# Designing a nanobody against a YjzC family protein

The target is a YjzC family protein from Planctomycetia.

Target sequence: MSTSTQVRIHTGQPCPASGIYRFDGYLDGTIYPSPLPGEREVALSRPNIAPPIRSANKGCFWLLVRPS

Starting nanobody sequence: QVQLQESGGGLVQAGGSLRLSCAASGHTSSIAAVGWFRQAPGKEREFVGAIILSIDFTSYADSVKDRFTISRDNAKNTVYLEMNNLKPEDTAVYYCAAGLPDSMYRLYRGEADYWGQGTQVTVSS

Predicted complex (target, then binder):
Amino acid sequence: MSTSTQVRIHTGQPCPASGIYRFDGYLDGTIYPSPLPGEREVALSRPNIAPPIRSANKGCFWLLVRPS
Amino acid sequence: QVQLQESGGGLVQAGGSLRLSCAASGHTSSIAAVGWFRQAPGKEREFVGAIILSIDFTSYADSVKDRFTISRDNAKNTVYLEMNNLKPEDTAVYYCAAGLPDSMYRLYRGEADYWGQGTQVTVSS
Repeated sequence: MSTSTQVRIHTGQPCPASGIYRFDGYLDGTIYPSPLPGEREVALSRPNIAPPIRSANKGCFWLLVRPS
Repeated sequence: QVQLQESGGGLVQAGGSLRLSCAASGHTSSIAAVGWFRQAPGKEREFVGAIILSIDFTSYADSVKDRFTISRDNAKNTVYLEMNNLKPEDTAVYYCAAGLPDSMYRLYRGEADYWGQGTQVTVSS
């Protein structure tokens, strides 16, 4: 079984690894409303605080997709 | 451990305002978010709103958006719920709740690591 570890954080958490993070659903368990195109990814540098989706006024999960 | 105590509930006429306080004590530095919930007789407890403390990010249920405001006192371990333009349907026991860093997202799904005892708000017409 693969043991690859994914970095997943949520709004308000310090970023543990620098890189590009992708929207991975809202904290309430929904995916609505859809983030604006420019909000679907965010560049974070350790230890910057993960942001919400501003257009939706909702906190969300962020998945690290491109480490830097 | 964290202890939460609500205060400020009472009887108010429709259209009136009331401010609730949620005072935290104990290991308060571990609190990542505070939520407000309410439960009317015979109904399930519902989410009212929450604040993520690290970034002062607030969000609210649609039923109270534009009427309720969550804030905190930077010098104290206290979170407030300011309720304006109150309606009879806002009558409920109001609870504050706290989430720890790795689990605070559960507030948005109706669960929490710590709960207060509740304070009654009654809105008369």

All structures and mutation effects here are computed predictions, not experimental measurements.

## The CDR2 and CDR3 loops

The binder's F57, in CDR2, rests against target P52, N57 and K58. Its R109, in CDR3, hydrogen-bonds to the backbone of target L27 and touches D28. Is F57T/R109A expected to favour binding or disfavour it?

Prediction: It strongly disfavours it. The mutant has no reliable bound structure. Both side chains shrink and probably give up contact, but their effects cannot be separated.

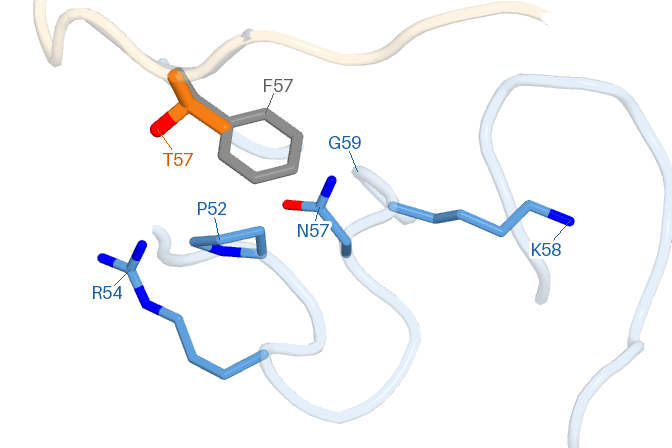
F57T is overlaid on the earlier pose, with the old side chain gray, the new one orange, and target residues including P52, N57 and K58 blue. Dashes in these pictures mark polar contacts in a single prediction; the text counts only contacts that most of the models share.

Binder S54 hydrogen-bonds to the backbone of target G12. If we swap in S54G, does the modelled binder hold on any differently?

Prediction: Yes, it loses much of its hold. G54 makes no lasting contact with the target. The missing hydrogen bond is a likely cause, and glycine may also loosen the loop.

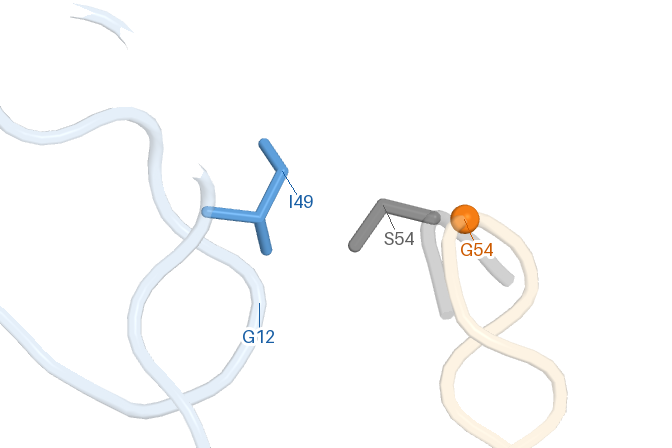
S54G is shown with target G12 and I49.

Evaluate R109H, which replaces the arginine lying against target L27 and D28: better predicted binder, worse, or equivalent?

Prediction: Worse binder. H109 keeps both the bond to L27 and the contact with D28, but binder Y108 loses its own contact with D28. The shorter histidine may support its neighbour less well.

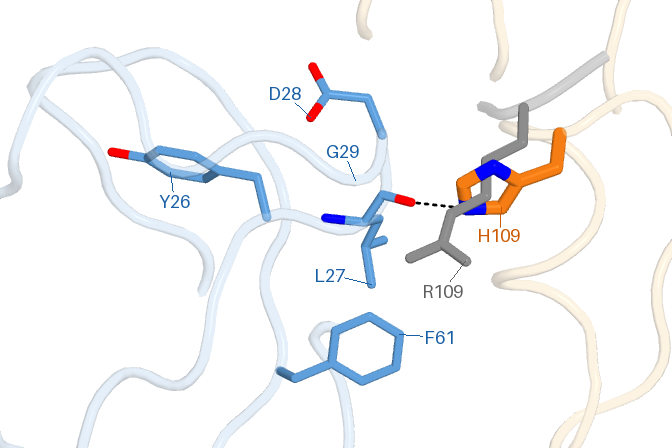
R109H is shown with target L27, D28 and G29.

Binder M104, in CDR3, leans on target H10. Could M104Y give a tighter hold in the model?

Prediction: Yes, a tighter hold, and this mutant replaces the starting design as the current lead. Y104 touches target H10 and G12 and hydrogen-bonds to the backbone of T11 and Q13. Binder I55 gains contact with target G12, while binder P101 loses a backbone bond to H10. Tyrosine probably suits this site because it combines a ring for packing with a hydroxyl for exposed loop backbone.

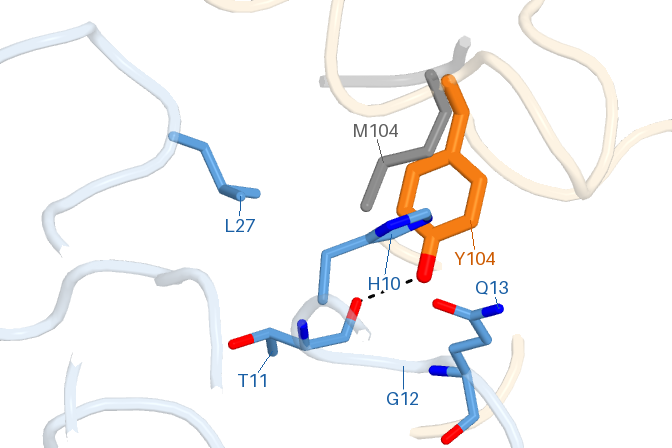
M104Y is shown with target H10, T11, G12 and Q13.

In the current lead, binder R109 only grazes target L27 and D28. Would you expect R109Y to weaken or strengthen the grip?

Prediction: It weakens it greatly, and no dependable binding pose emerges. The arginine's light contacts do not explain so large a loss. Its flexibility, or its positive charge near target D28, may matter.

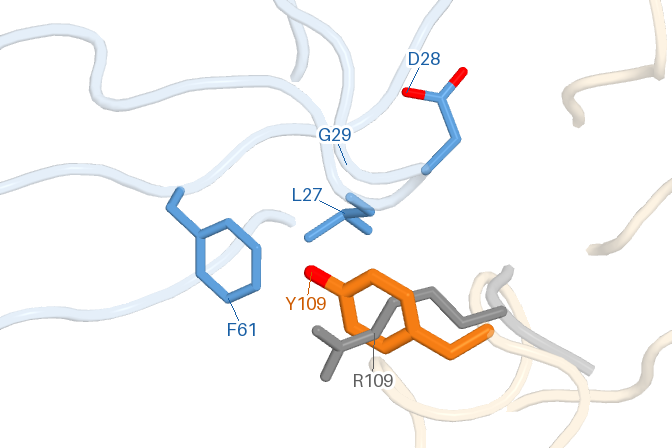
R109Y is shown with target L27, D28, G29 and F61.

## Along CDR2

Binder I52 sits against target T11, and binder S54 bonds to the backbone of G12. Does I52G/S54G favour or disfavour predicted binding?

Prediction: It heavily disfavours it. The mutant cannot be placed on the target with confidence. Removing both side chains probably leaves CDR2 poorly anchored, though S54G is already costly alone and the share due to I52G is unknown.

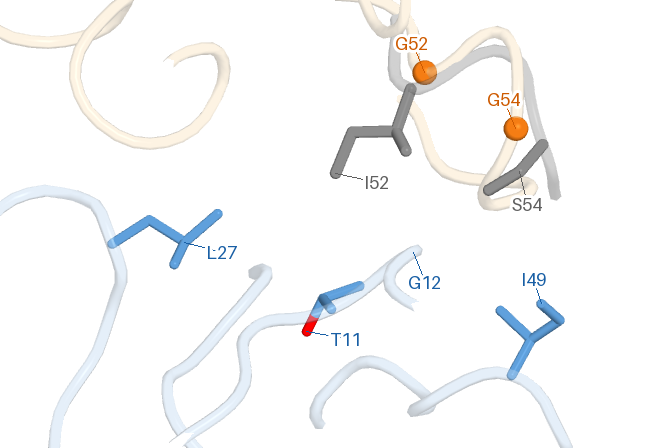
I52G/S54G is overlaid on the earlier pose beside target T11 and G12.

Binder S59 only brushes target N57. With S59E swapped in, is the binder expected to hold on any differently?

Prediction: Yes, it holds on better, so the current lead becomes S59E/M104Y. E59 lies against target K58 and hydrogen-bonds to the backbone of target G59. It also approaches the like-charged target D28. The longer reach, and perhaps attraction to the lysine, seem to outweigh that repulsion.

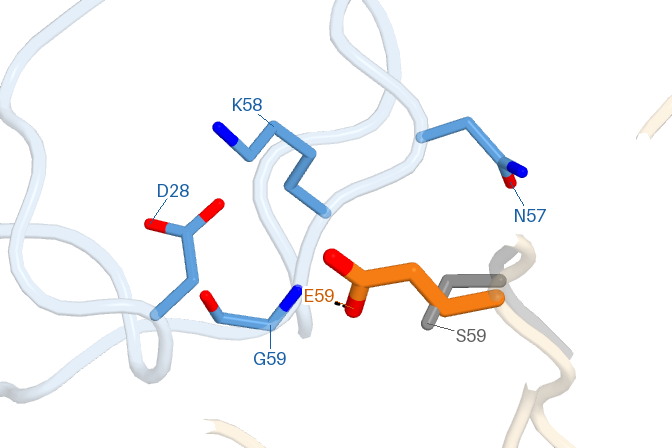
S59E is shown with target D28, N57, K58 and G59.

Binder I55 contacts target G12 and I49, and in this lead binder R109 again bonds to the L27 backbone and touches D28. Evaluate I55L/R109P: is the computed binding better, worse, or equivalent?

Prediction: Far worse. L55 keeps the old contacts and adds target T11, whereas P109 has no stable partner. Binder P101 and Y104 both lose hydrogen bonds to target Q13. Proline, which is short and constrains the backbone, is the likelier cause, but neither mutation is tested alone.

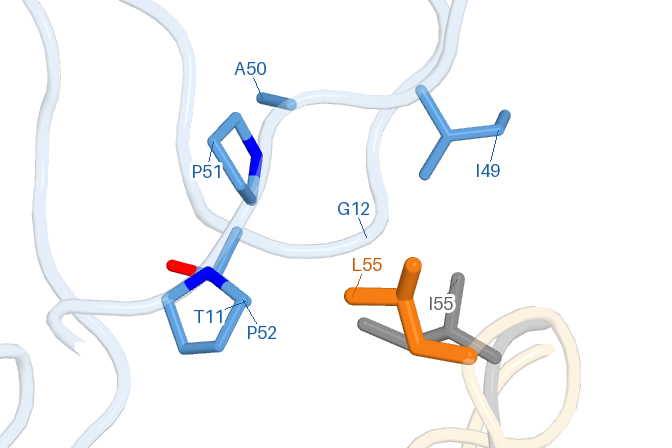
I55L is shown with target T11, G12 and I49.

Binder E59 engages target K58 and G59 while sitting close to D28. Could E59N tighten the predicted hold?

Prediction: No, the hold is much looser. N59 merely skims target N57. Binder I55 leaves G12, and binder P101 and Y104 lose their bonds to Q13. Asparagine, like serine, is neutral and shorter than glutamate, which suggests that this position needs reach, negative charge or both.

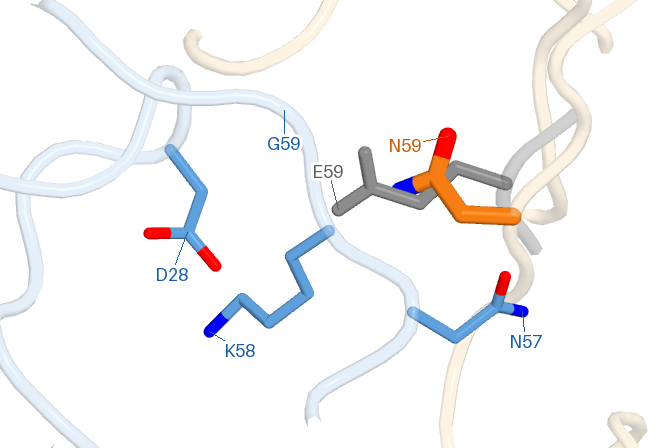
E59N is shown with target D28, N57, K58 and G59.

## CDR3 beside target H10 and L27

Binder Y105 rests on target H10 and F61. Does Y105H weaken or strengthen the modelled grip?

Prediction: It weakens it. H105 touches the same residues, so the contacts offer no clear explanation. A smaller ring may cover this aromatic patch less well.

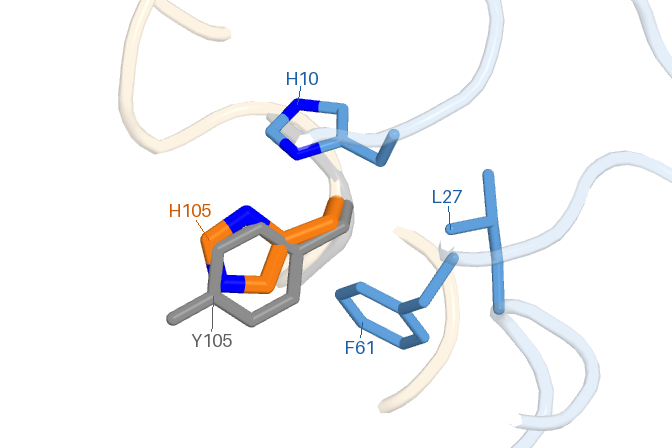
Y105H is shown with target H10, L27 and F61.

Binder Y108 lies across target L27 and D28, while binder S54 still bonds to G12. Is S54G/Y108V predicted to favour binding or disfavour it?

Prediction: It sharply disfavours it. G54 has no steady partner and V108 hardly reaches L27. Contacts shift along CDR2: binder I52 gains target G12 and binder F57 gains T11 and G59, while binder I55 leaves G12 and binder E59 leaves K58 and D28. S54G alone could account for a large loss, so the valine's cost is uncertain.

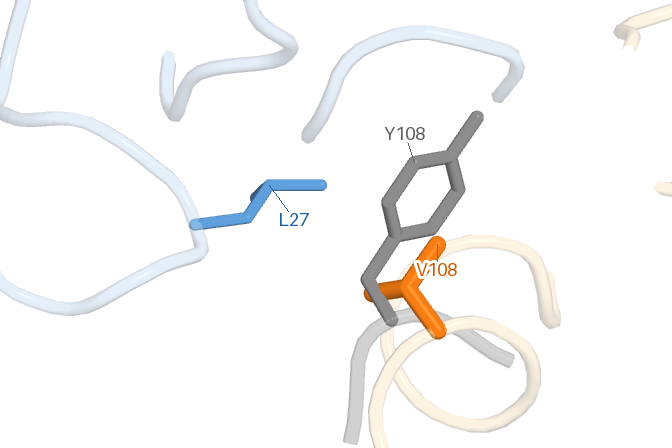
Y108V is shown beside target L27, with the old binder overlaid on the new pose.

Binder D102 hydrogen-bonds to target Q13. If we swap in D102N, does the computed hold change?

Prediction: Yes, the binder loses hold. N102 still bonds to Q13, but the backbone bond from binder P101 to Q13 disappears. The two side chains are similar in size, so aspartate's charge or its pair of acceptor oxygens may help set the loop's position.

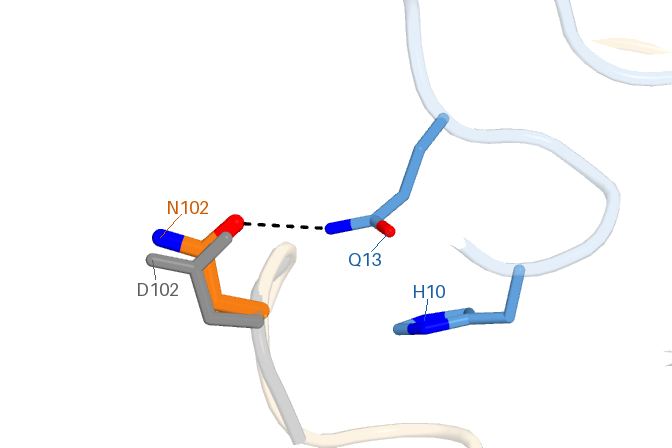
D102N is shown with target H10 and Q13.

Binder S54 bonds to the backbone of target G12, and binder Y108 covers L27 and D28. Evaluate S54N/Y108F: better predicted binder, worse, or equivalent?

Prediction: Better binder, and both mutations join the current lead. N54 keeps the bond to G12, and F108 contacts L27 but no longer D28. Binder F57 gains target G59, while binder I55 loses G12 and binder P101 loses its bond to Q13. Asparagine can donate a hydrogen bond as serine does, and phenylalanine plausibly suits the nonpolar leucine, but neither can be credited alone.

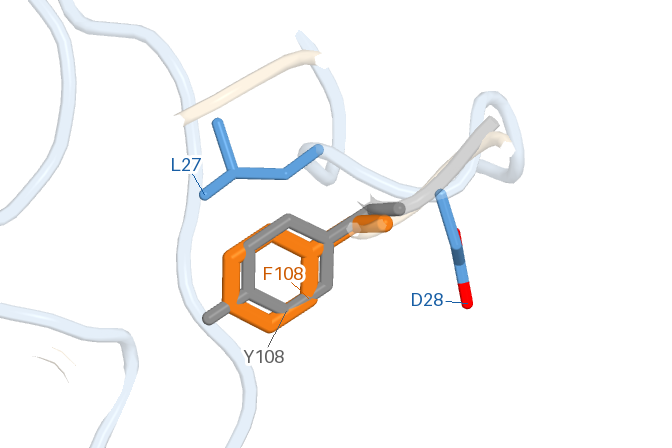
Y108F is shown with target L27 and D28.

## Packing against the target's loops

Binder F57 now spans target P52, N57, K58 and G59. Binder Y104 touches H10 and G12 and bonds to T11 and Q13. Could F57I/Y104R give a tighter modelled hold?

Prediction: No, a far looser one, with no trustworthy bound pose. Two well-connected aromatic rings are removed together, and either loss could be responsible.

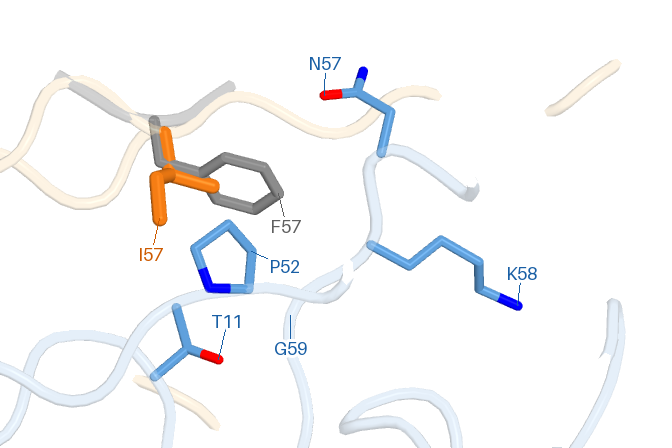
F57I is overlaid on the earlier pose beside target P52, N57, K58 and G59.

The backbone of binder T58 hydrogen-bonds to target N57, and binder F108 rests on L27. Should we expect T58F/F108M to weaken or strengthen the grip?

Prediction: It weakens it severely. F58 scarcely meets N57, while M108 stays on L27. Binder N54 loses its bond to G12, and binder Y104 loses its H10 contact and its bond to T11. Binder I55 gains a backbone bond to target R54, and binder F57 and D102 gain packing against T11 and Q13 respectively. The bulky F58 may displace CDR2, though the methionine could also contribute.

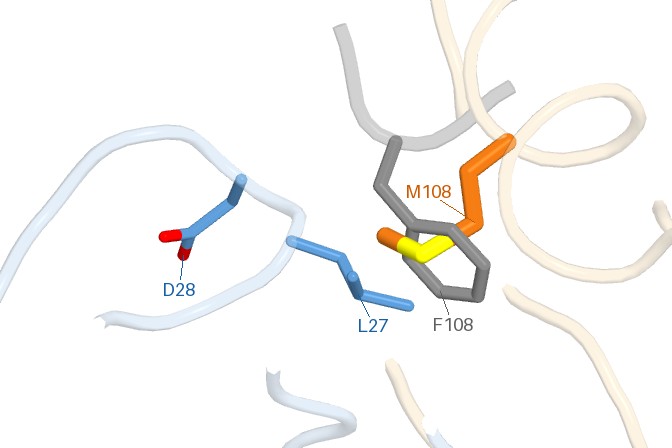
F108M is shown with target L27 and D28.

Binder I52 presses against target T11. Does I52T favour or disfavour computed binding?

Prediction: It strongly disfavours it. T52 makes only glancing contact with T11 and G12. Binder N54 gains packing against G12, but binder F57 leaves target G59, binder T58 loses its bond to N57, and binder E59 moves away from D28. Isoleucine's nonpolar bulk probably helps seat the whole loop.

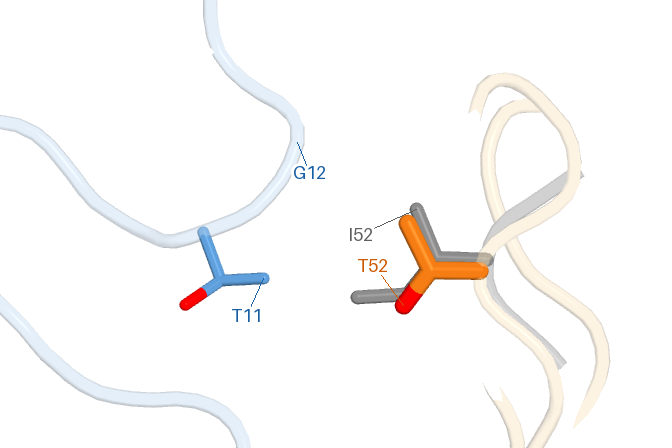
I52T is shown with target T11 and G12.

Binder I55 sits against target I49. If we swap in I55K, is the predicted hold any different?

Prediction: Yes, it is far poorer, and the model finds no convincing bound arrangement. A charged lysine is probably a poor match for this hydrophobic contact.

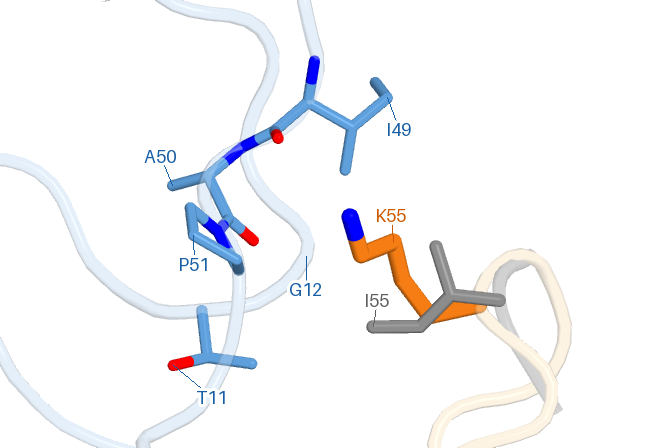
I55K is overlaid on the earlier pose beside target G12, I49, A50 and P51.

## The whole interface

The best design is S54N/S59E/M104Y/Y108F. Its interface is modelled with confidence, and it is predicted to bind far better than the starting nanobody.

Final sequence: QVQLQESGGGLVQAGGSLRLSCAASGHTSSIAAVGWFRQAPGKEREFVGAIILNIDFTEYADSVKDRFTISRDNAKNTVYLEMNNLKPEDTAVYYCAAGLPDSYYRLFRGEADYWGQGTQVTVSS

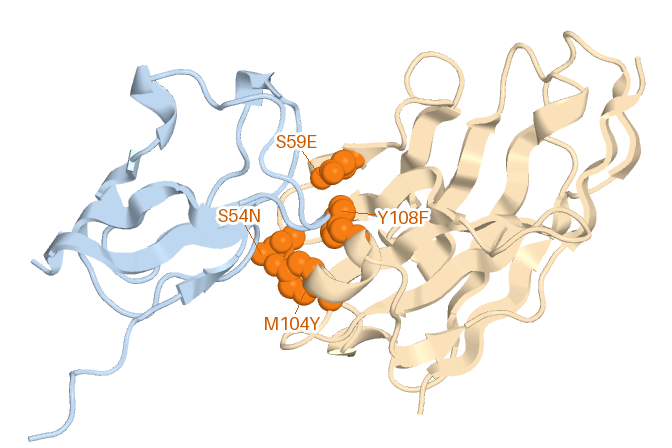
The final complex is shown with the target pale blue, the binder pale orange, and the side chains that differ from the start as orange spheres.

Against this target, the predictions favour hydrogen bonds to exposed loop backbone, supported by nonpolar and aromatic packing. In the binder's CDR2, that means hydrophobic I52 and I55 against target T11 and I49, and a small hydrogen-bonding side chain at 54 for target G12. Glutamate is preferred at binder position 59, where it reaches target K58 and G59. Binder F57 and T58 meet the target loop around N57 and seem worth keeping, although each is changed only alongside another mutation.

In the binder's CDR3, the predictions favour aspartate at 102, tyrosine at 104 for the target stretch from H10 to Q13, and a large aromatic ring at 105 against target H10, L27 and F61. An aromatic ring at 108 appears to suit target L27, again on evidence from paired mutations only. At 109, arginine beside target D28 fares better than any mutant that replaces it.

The predictions argue against glycine at binder position 54, a small polar residue at 52, lysine at 55, a short neutral residue at 59, and histidine or tyrosine at 109. Keeping a residue's own contacts is also no guarantee: R109H, Y105H and D102N all do so, yet each lowers predicted binding.